# Substitutions in a minibinder against a Bacteroidota cytochrome c

The starting design was a 68-residue helical minibinder, modelled against a cytochrome c from Bacteroidota. All structures and effects described here were computed, and none was measured.

Target sequence: MAFACGGRAENNKPVDSSPKFTQYYNQGEQLYQKYCSNCHQKDGAGLGRVYPPLNVSDYMDNHFNDVICLMRNGKKGELTVNNVNFHQPMPGIPALTDLEIAEIATYIYNTWSHQRGIVEVKEASMILNACPPSE

Starting binder: MSKFEELASEFKRLIKSGTDEEIDLLIDEMWDYAEKISGEESEEMKLVRKLFQYYKNRDYEKILKALA

Folding the sequences together gives this model.
């Protein structure tokens, strides 16, 4: 019996088990551990008022395109997540390719409380090409 | 020449002279073809999985050898 209740299914992965989703998710987890987890933590909870949470995040829910853009470009200035203001700059990672950003996005948007489905590289590329220039 | 062989030939060319964006989109198309058309247990799918791993590691020599 599948356990979809919150207490037992906190890590409720989507039903998509295609080879492509599995490849993206697993690569995204490795990239998250390498580039993201020192700040946002393995559980995506962030760190107090310094690093915003990803696990439960109105920003991730409402600003998907911005999340894609900030992985490459970073974020300066104030960011409000769950009514908490964060001021610490997030550095961009210009070395990440469009595919790697799509893989990280697939991981973070399908782990913890999220169930978005695969983030395709074509979708990520279109968003990244429309990002404002980093200054 | 099959569609997969056309994609593989283009991938080999792009590894030498293409942008990261071009390579990302092409290997994604190769994956989709191998998974959906050739089949999950096909030799093309086995090859594409290797190409993804080599590309992740920037091991372009192994890519070119695999496509030789």
């Amino acid at each position: 019996m599948a356990f979809a209740c919150g207490g037992r299914a906190e890590n409720n992965k989507p039903v998509d088990s295609s080879p492509k989703f599995t490849q993206y998710y697993n690569q995204g987890e490795q990239l998250y551990q390498k580039y993201c987890s020192n700040c946002h933590q393995k559980d995506g909870a962030g760190l107090g008022r310094v690093y915003p949470p990803l696990n439960v995040s109105d920003y991730m829910d409402n600003h998907f395109n911005d999340v894609i853009c900030l992985m490459r470009n970073g974020k300066k200035g104030e960011l409000t997540v769950n009514n908490v203001n964060f001021h610490q700059p997030m550095p961009g990672i210009p070395a990440l390719t469009d595919l790697e950003i799509a893989e990280i996005a697939t991981y973070i948007y399908n782990t913890w409380s999220h169930q978005r489905g695969i983030v395709e590289v074509k979708e990520a590329s279109m968003i990244l090409n429309a990002c404002p220039p980093s200054e | 020449m099959s569609k997969f062989e056309e994609l593989a030939s283009e991938f080999k060319r792009l590894i030498k002279s293409g942008t990261d964006e071009e390579i990302d989109l092409l290997i994604d198309e190769m994956w989709d073809y191998a998974e959906k058309i050739s089949g999950e247990e096909s030799e093309e799918m086995k090859l594409v999985r290797k190409l993804f791993q080599y590309y992740k590691n920037r091991d372009y020599e192994k890519i070119l050898k695999a496509l030789a």

The binder's second helix lay across the target, reaching from T97, D98 and L99 past V121 and K122 to P19, K20 and Q23, where binder W31 rested. Its third helix met target L99 and Q27. Each mutant was made from the current lead, initially the starting design, and compared with it. Substitutions always refer to the binder.

## L25F + F52M

L25, in the second helix, rested against target V121 and K122, and F52, in the third, against target L99. After L25F + F52M, the binder was predicted to bind far more loosely. No reliable docking emerged. Either nonpolar contact may have depended on side-chain shape.

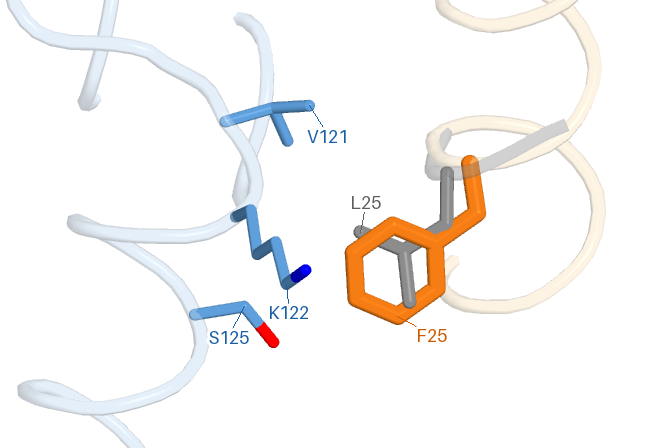
L25F beside target V121, K122 and S125, with the old side chain gray, the new one orange and target residues blue. In every panel, a dashed line is a polar contact in that particular model; the text follows the consensus of the predictions, so the two can differ.

## D24T + R49H

D24, in the second helix, lay against target L99 and hydrogen-bonded to the backbone of D98 and L99, despite D98's negative charge. R49, in the third, grazed target P19. For D24T + R49H, modelled binding was much weaker. The binder's placement became uncertain, possibly through loss of the backbone bonds, although the substitutions were not separated.

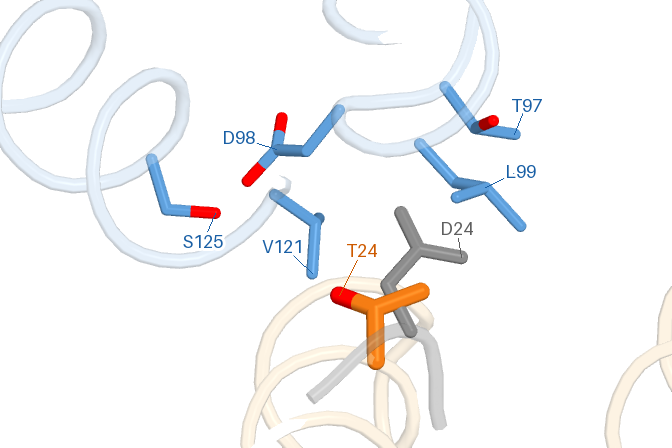
D24T near target T97, D98 and L99.

## E40A + Q53N

Loop residue E40 leaned on target P19, and third-helix Q53 brushed target Q27. With E40A + Q53N built in, the binder was expected to be a far looser partner. It found no dependable position, a larger effect than these modest contacts explained.

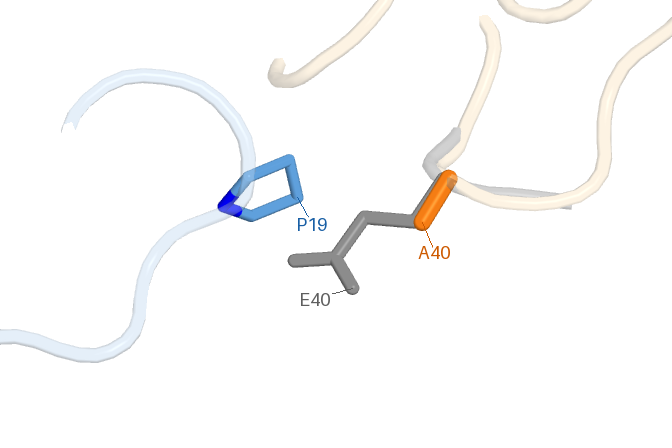
E40A near target P19, with the mutant superimposed on the earlier design's pose.

## F52Y

F52 contacted target L99. F52Y yielded a binder predicted to grip the target more firmly, and it became the current lead. The tyrosine retained L99, also lay against target Q23 and Y24, and hydrogen-bonded to E103, while binder K56 lost its packing against Q27. The hydroxyl probably anchored the ring at the polar edge of this patch.

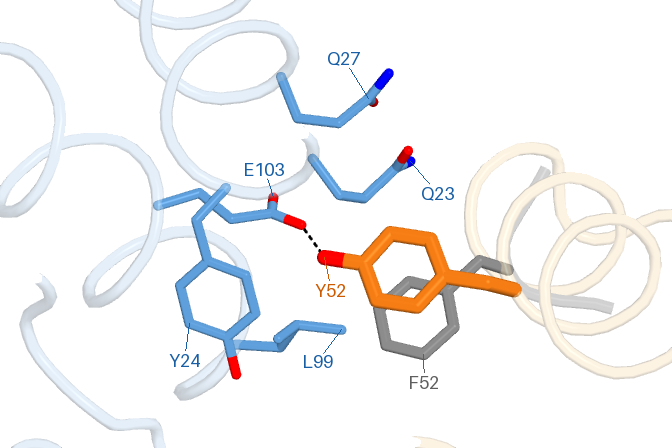
F52Y among target Q23, Y24, L99 and E103.

## L25H

In the current lead, L25 rested against target K122. The L25H change greatly hurt predicted binding. No convincing complex formed. As phenylalanine had also appeared here in a much weaker mutant, the site may suit a branched aliphatic side chain better than a ring.

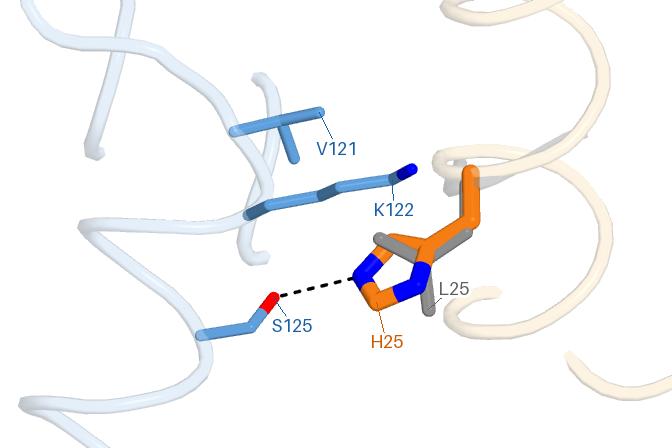
L25H near target V121, K122 and S125.

## Y52A

Y52 touched target Q23, Y24 and L99 and bonded to E103. After Y52A, the binder was computed to bind far more loosely. Its docking was unresolved, presumably because a methyl group could replace neither the ring's surface nor its hydroxyl.

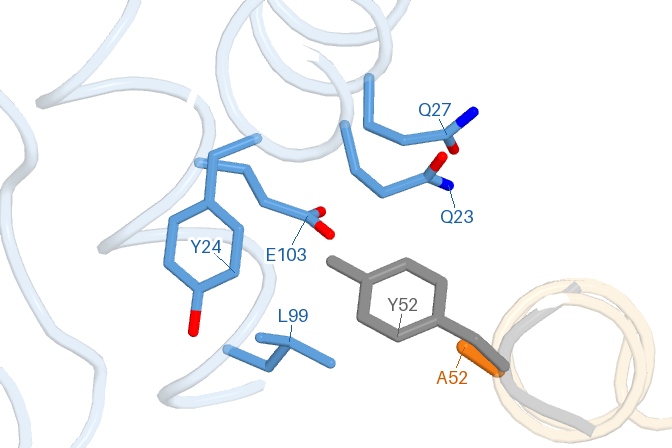
Y52A near target Q23, Y24, L99 and E103, with the mutant superimposed on the earlier design's pose.

## E40A

E40, which leaned on target P19, was now replaced alone. For E40A, predicted binding was weaker. Alanine only skimmed P19, although binder E21 gained a hydrogen bond to target S125. Glutamate's longer side chain probably helped cover the proline.

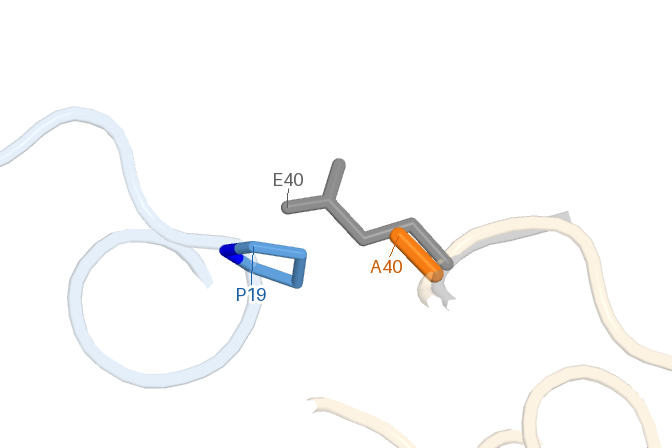
E40A beside target P19.

## E35D

E35, late in the second helix, lay against target P19 and hydrogen-bonded to the K20 backbone. With E35D introduced, the target was expected to find the binder a much looser partner. No trustworthy arrangement was obtained. Aspartate kept the charge but was probably too short to reach the backbone.

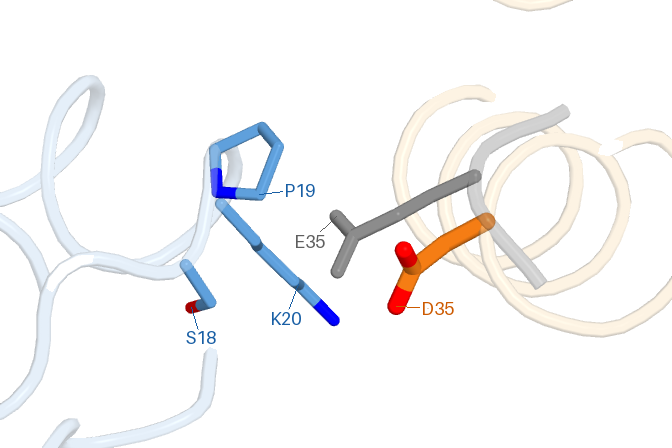
E35D near target S18, P19 and K20.

## D28G + K56L

Second-helix D28 formed a salt bridge with target K20, hydrogen-bonded to Y24 and touched V121, close to acidic E120. Third-helix K56 bonded to target Q27 and formed a salt bridge with E103. D28G + K56L yielded a less firm modelled grip. Glycine scarcely reached K20, and leucine simply rested against Q27. Binder D32 gained packing against K20, while binder D20 left T97. Losing either salt bridge, or glycine's poor helix propensity, could have been responsible.

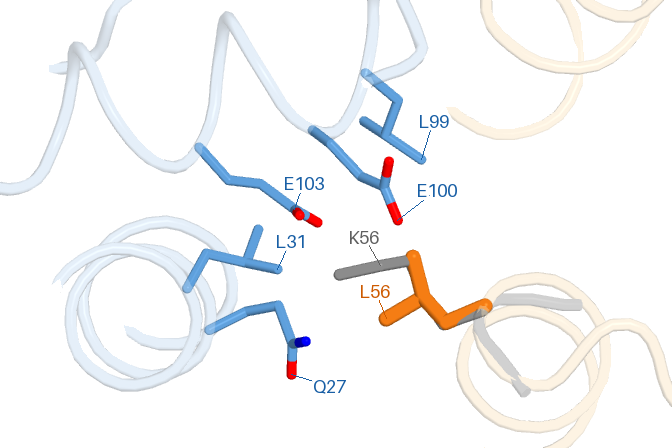
K56L near target Q27, L99 and E103.

## D20Q + I27M

In the second helix, D20 rested against target T97, and I27 grazed target L99. The D20Q + I27M change greatly hurt computed binding. Glutamine retained T97, but methionine made no lasting contact. Binder R58 gained a salt bridge to target E100, and binder Y52 lost target Y24. These shifts did not clearly explain so large a drop.

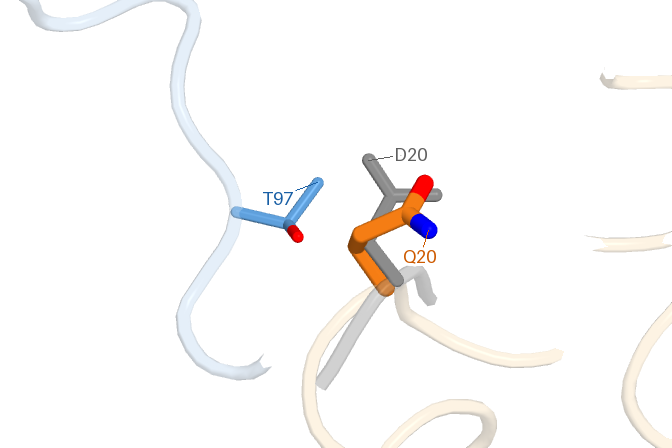
D20Q beside target T97.

## E21Q

Second-helix E21 hydrogen-bonded to target N129 and lay near negatively charged D98. After E21Q, the binder was predicted to bind far more tightly, and this mutant became the current lead. Glutamine bonded to both N129 and D98. A neutral amide of similar size probably turned repulsion into attraction.

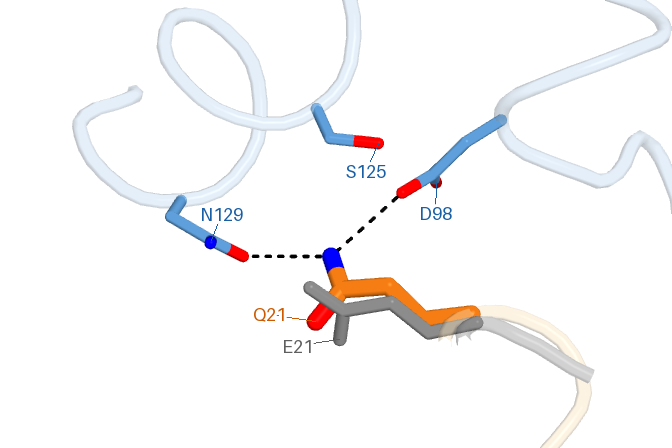
E21Q near target D98, S125 and N129.

## R49L

R49 made only glancing contact with target P19 and Q23. For R49L, modelled binding was much weaker. Leucine settled against Q23, binder Y52 reached Q27, and binder Q53 bonded to Q23, but binder E35 lost both P19 and the K20 backbone. Arginine may have helped position E35, an indirect role also consistent with the mutant containing R49H.

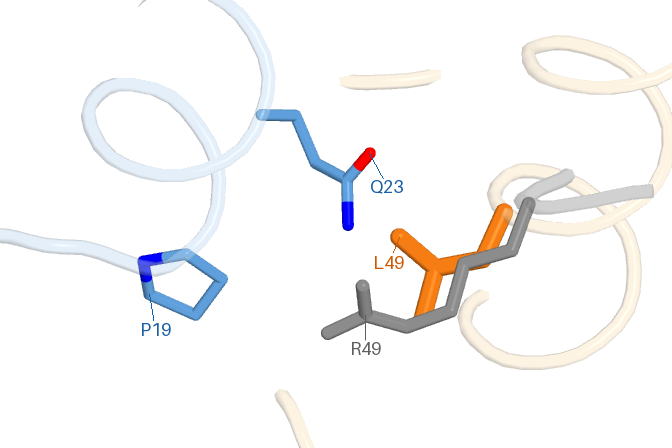
R49L beside target P19 and Q23.

## K56R

K56 engaged target Q27 and E103. With K56R in place, the binder was expected to be a looser partner. Arginine rested against Q27 without the hydrogen bond or the E103 salt bridge, and binder Y55 lost target L99. Positive charge alone seemed insufficient: neither arginine nor leucine reproduced lysine's polar contacts.

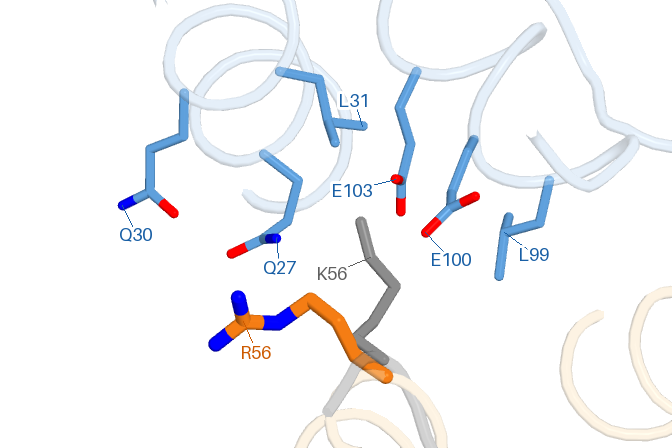
K56R near target Q27, L99 and E103.

## E35R

E35 still contacted target P19 and the K20 backbone. E35R yielded a binder predicted to grip far less firmly. Its position could not be established. Arginine cannot accept a backbone hydrogen bond as a carboxylate does, and it may have repelled K20.

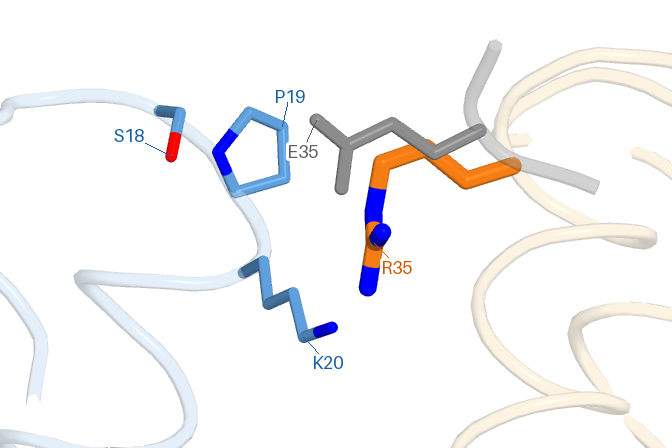
E35R near target S18, P19 and K20.

## D28Y

D28 sat among target K20, Y24, E120 and V121. The D28Y change greatly hurt predicted binding. No credible docking remained. The ring was probably too bulky for this site, where glycine had still allowed a complex.

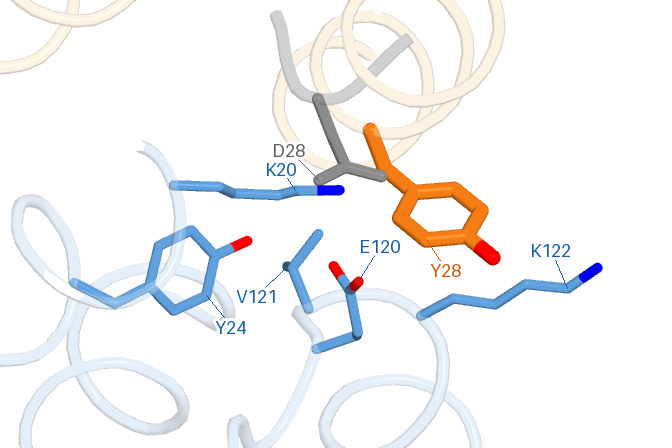
D28Y among target K20, Y24, E120 and V121.

## E35A

E35 held target P19 and the K20 backbone. After E35A, the binder was computed to bind more loosely. Alanine had no persistent target contact, and binder D32 came near the similarly charged target E120. The penalty was smaller than for aspartate or arginine, suggesting that a misplaced charge cost more than a missing contact.

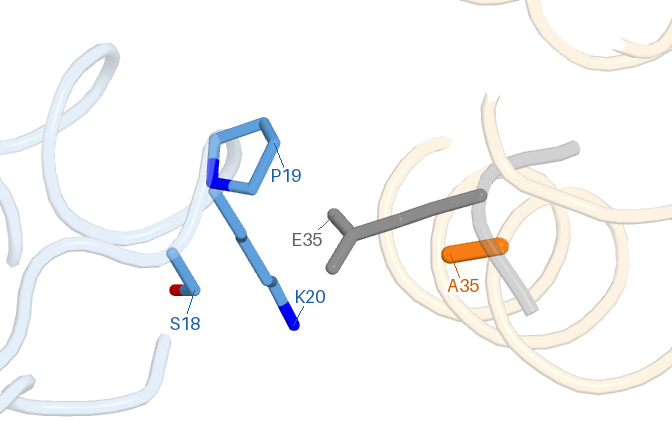
E35A near target S18, P19 and K20.

## D24E + D28S

D24 bonded to the backbone of target D98 and L99, while D28 paired with target K20; each also lay near a target carboxylate. For D24E + D28S, predicted binding was tighter, and this mutant became the current lead. Glutamate kept the packing and backbone bond with L99 and added a bond to T97. Serine hydrogen-bonded to K20. Binder D32 approached target E120, and binder Y55 lost L99. Reduced repulsion at either position may have helped, but neither substitution was tested alone.

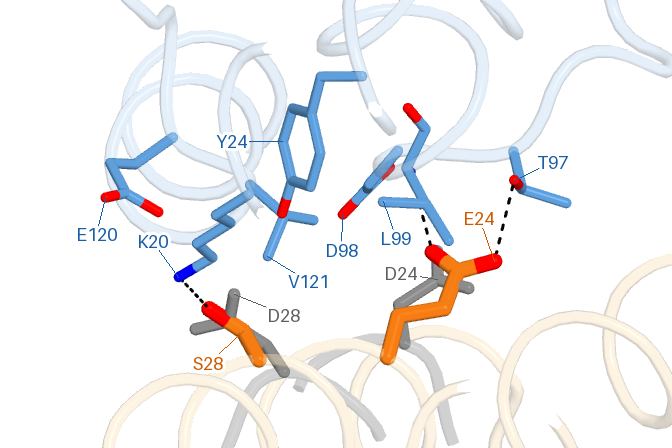
D24E + D28S near target K20, T97, L99 and E120.

## The best design and the target's preferences

The best design carried E21Q + D24E + D28S + F52Y. It was predicted to bind far better than the starting design, with a confidently modelled interface.

Final binder: MSKFEELASEFKRLIKSGTDQEIELLISEMWDYAEKISGEESEEMKLVRKLYQYYKNRDYEKILKALA

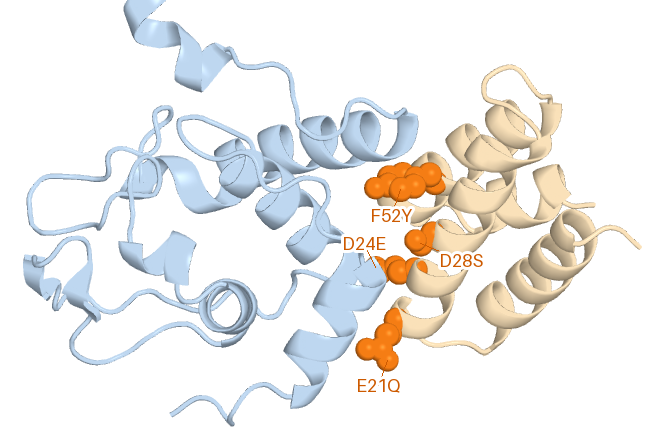
The final complex, with the target pale blue, the binder pale orange and side chains differing from the start shown as orange spheres.

The predictions favored a neutral amide at binder position 21, facing target D98, and tyrosine at 52, spanning target Q23, Y24, L99 and E103. They favored leucine at 25 against V121 and K122, lysine at 56 between Q27 and E103, and glutamates at 35 and 40 around P19, with the former reaching the K20 backbone. Glutamate at 24 and a small polar serine at 28 were favored as a pair. Binder W31 and D32 also contacted the target around K20 but were never varied.

The predictions argued against an acid at binder position 21, rings at 25 or 28, shortening 35, 40 or 52, and arginine at 35 or 56. They also favored keeping R49, even though it hardly met the target.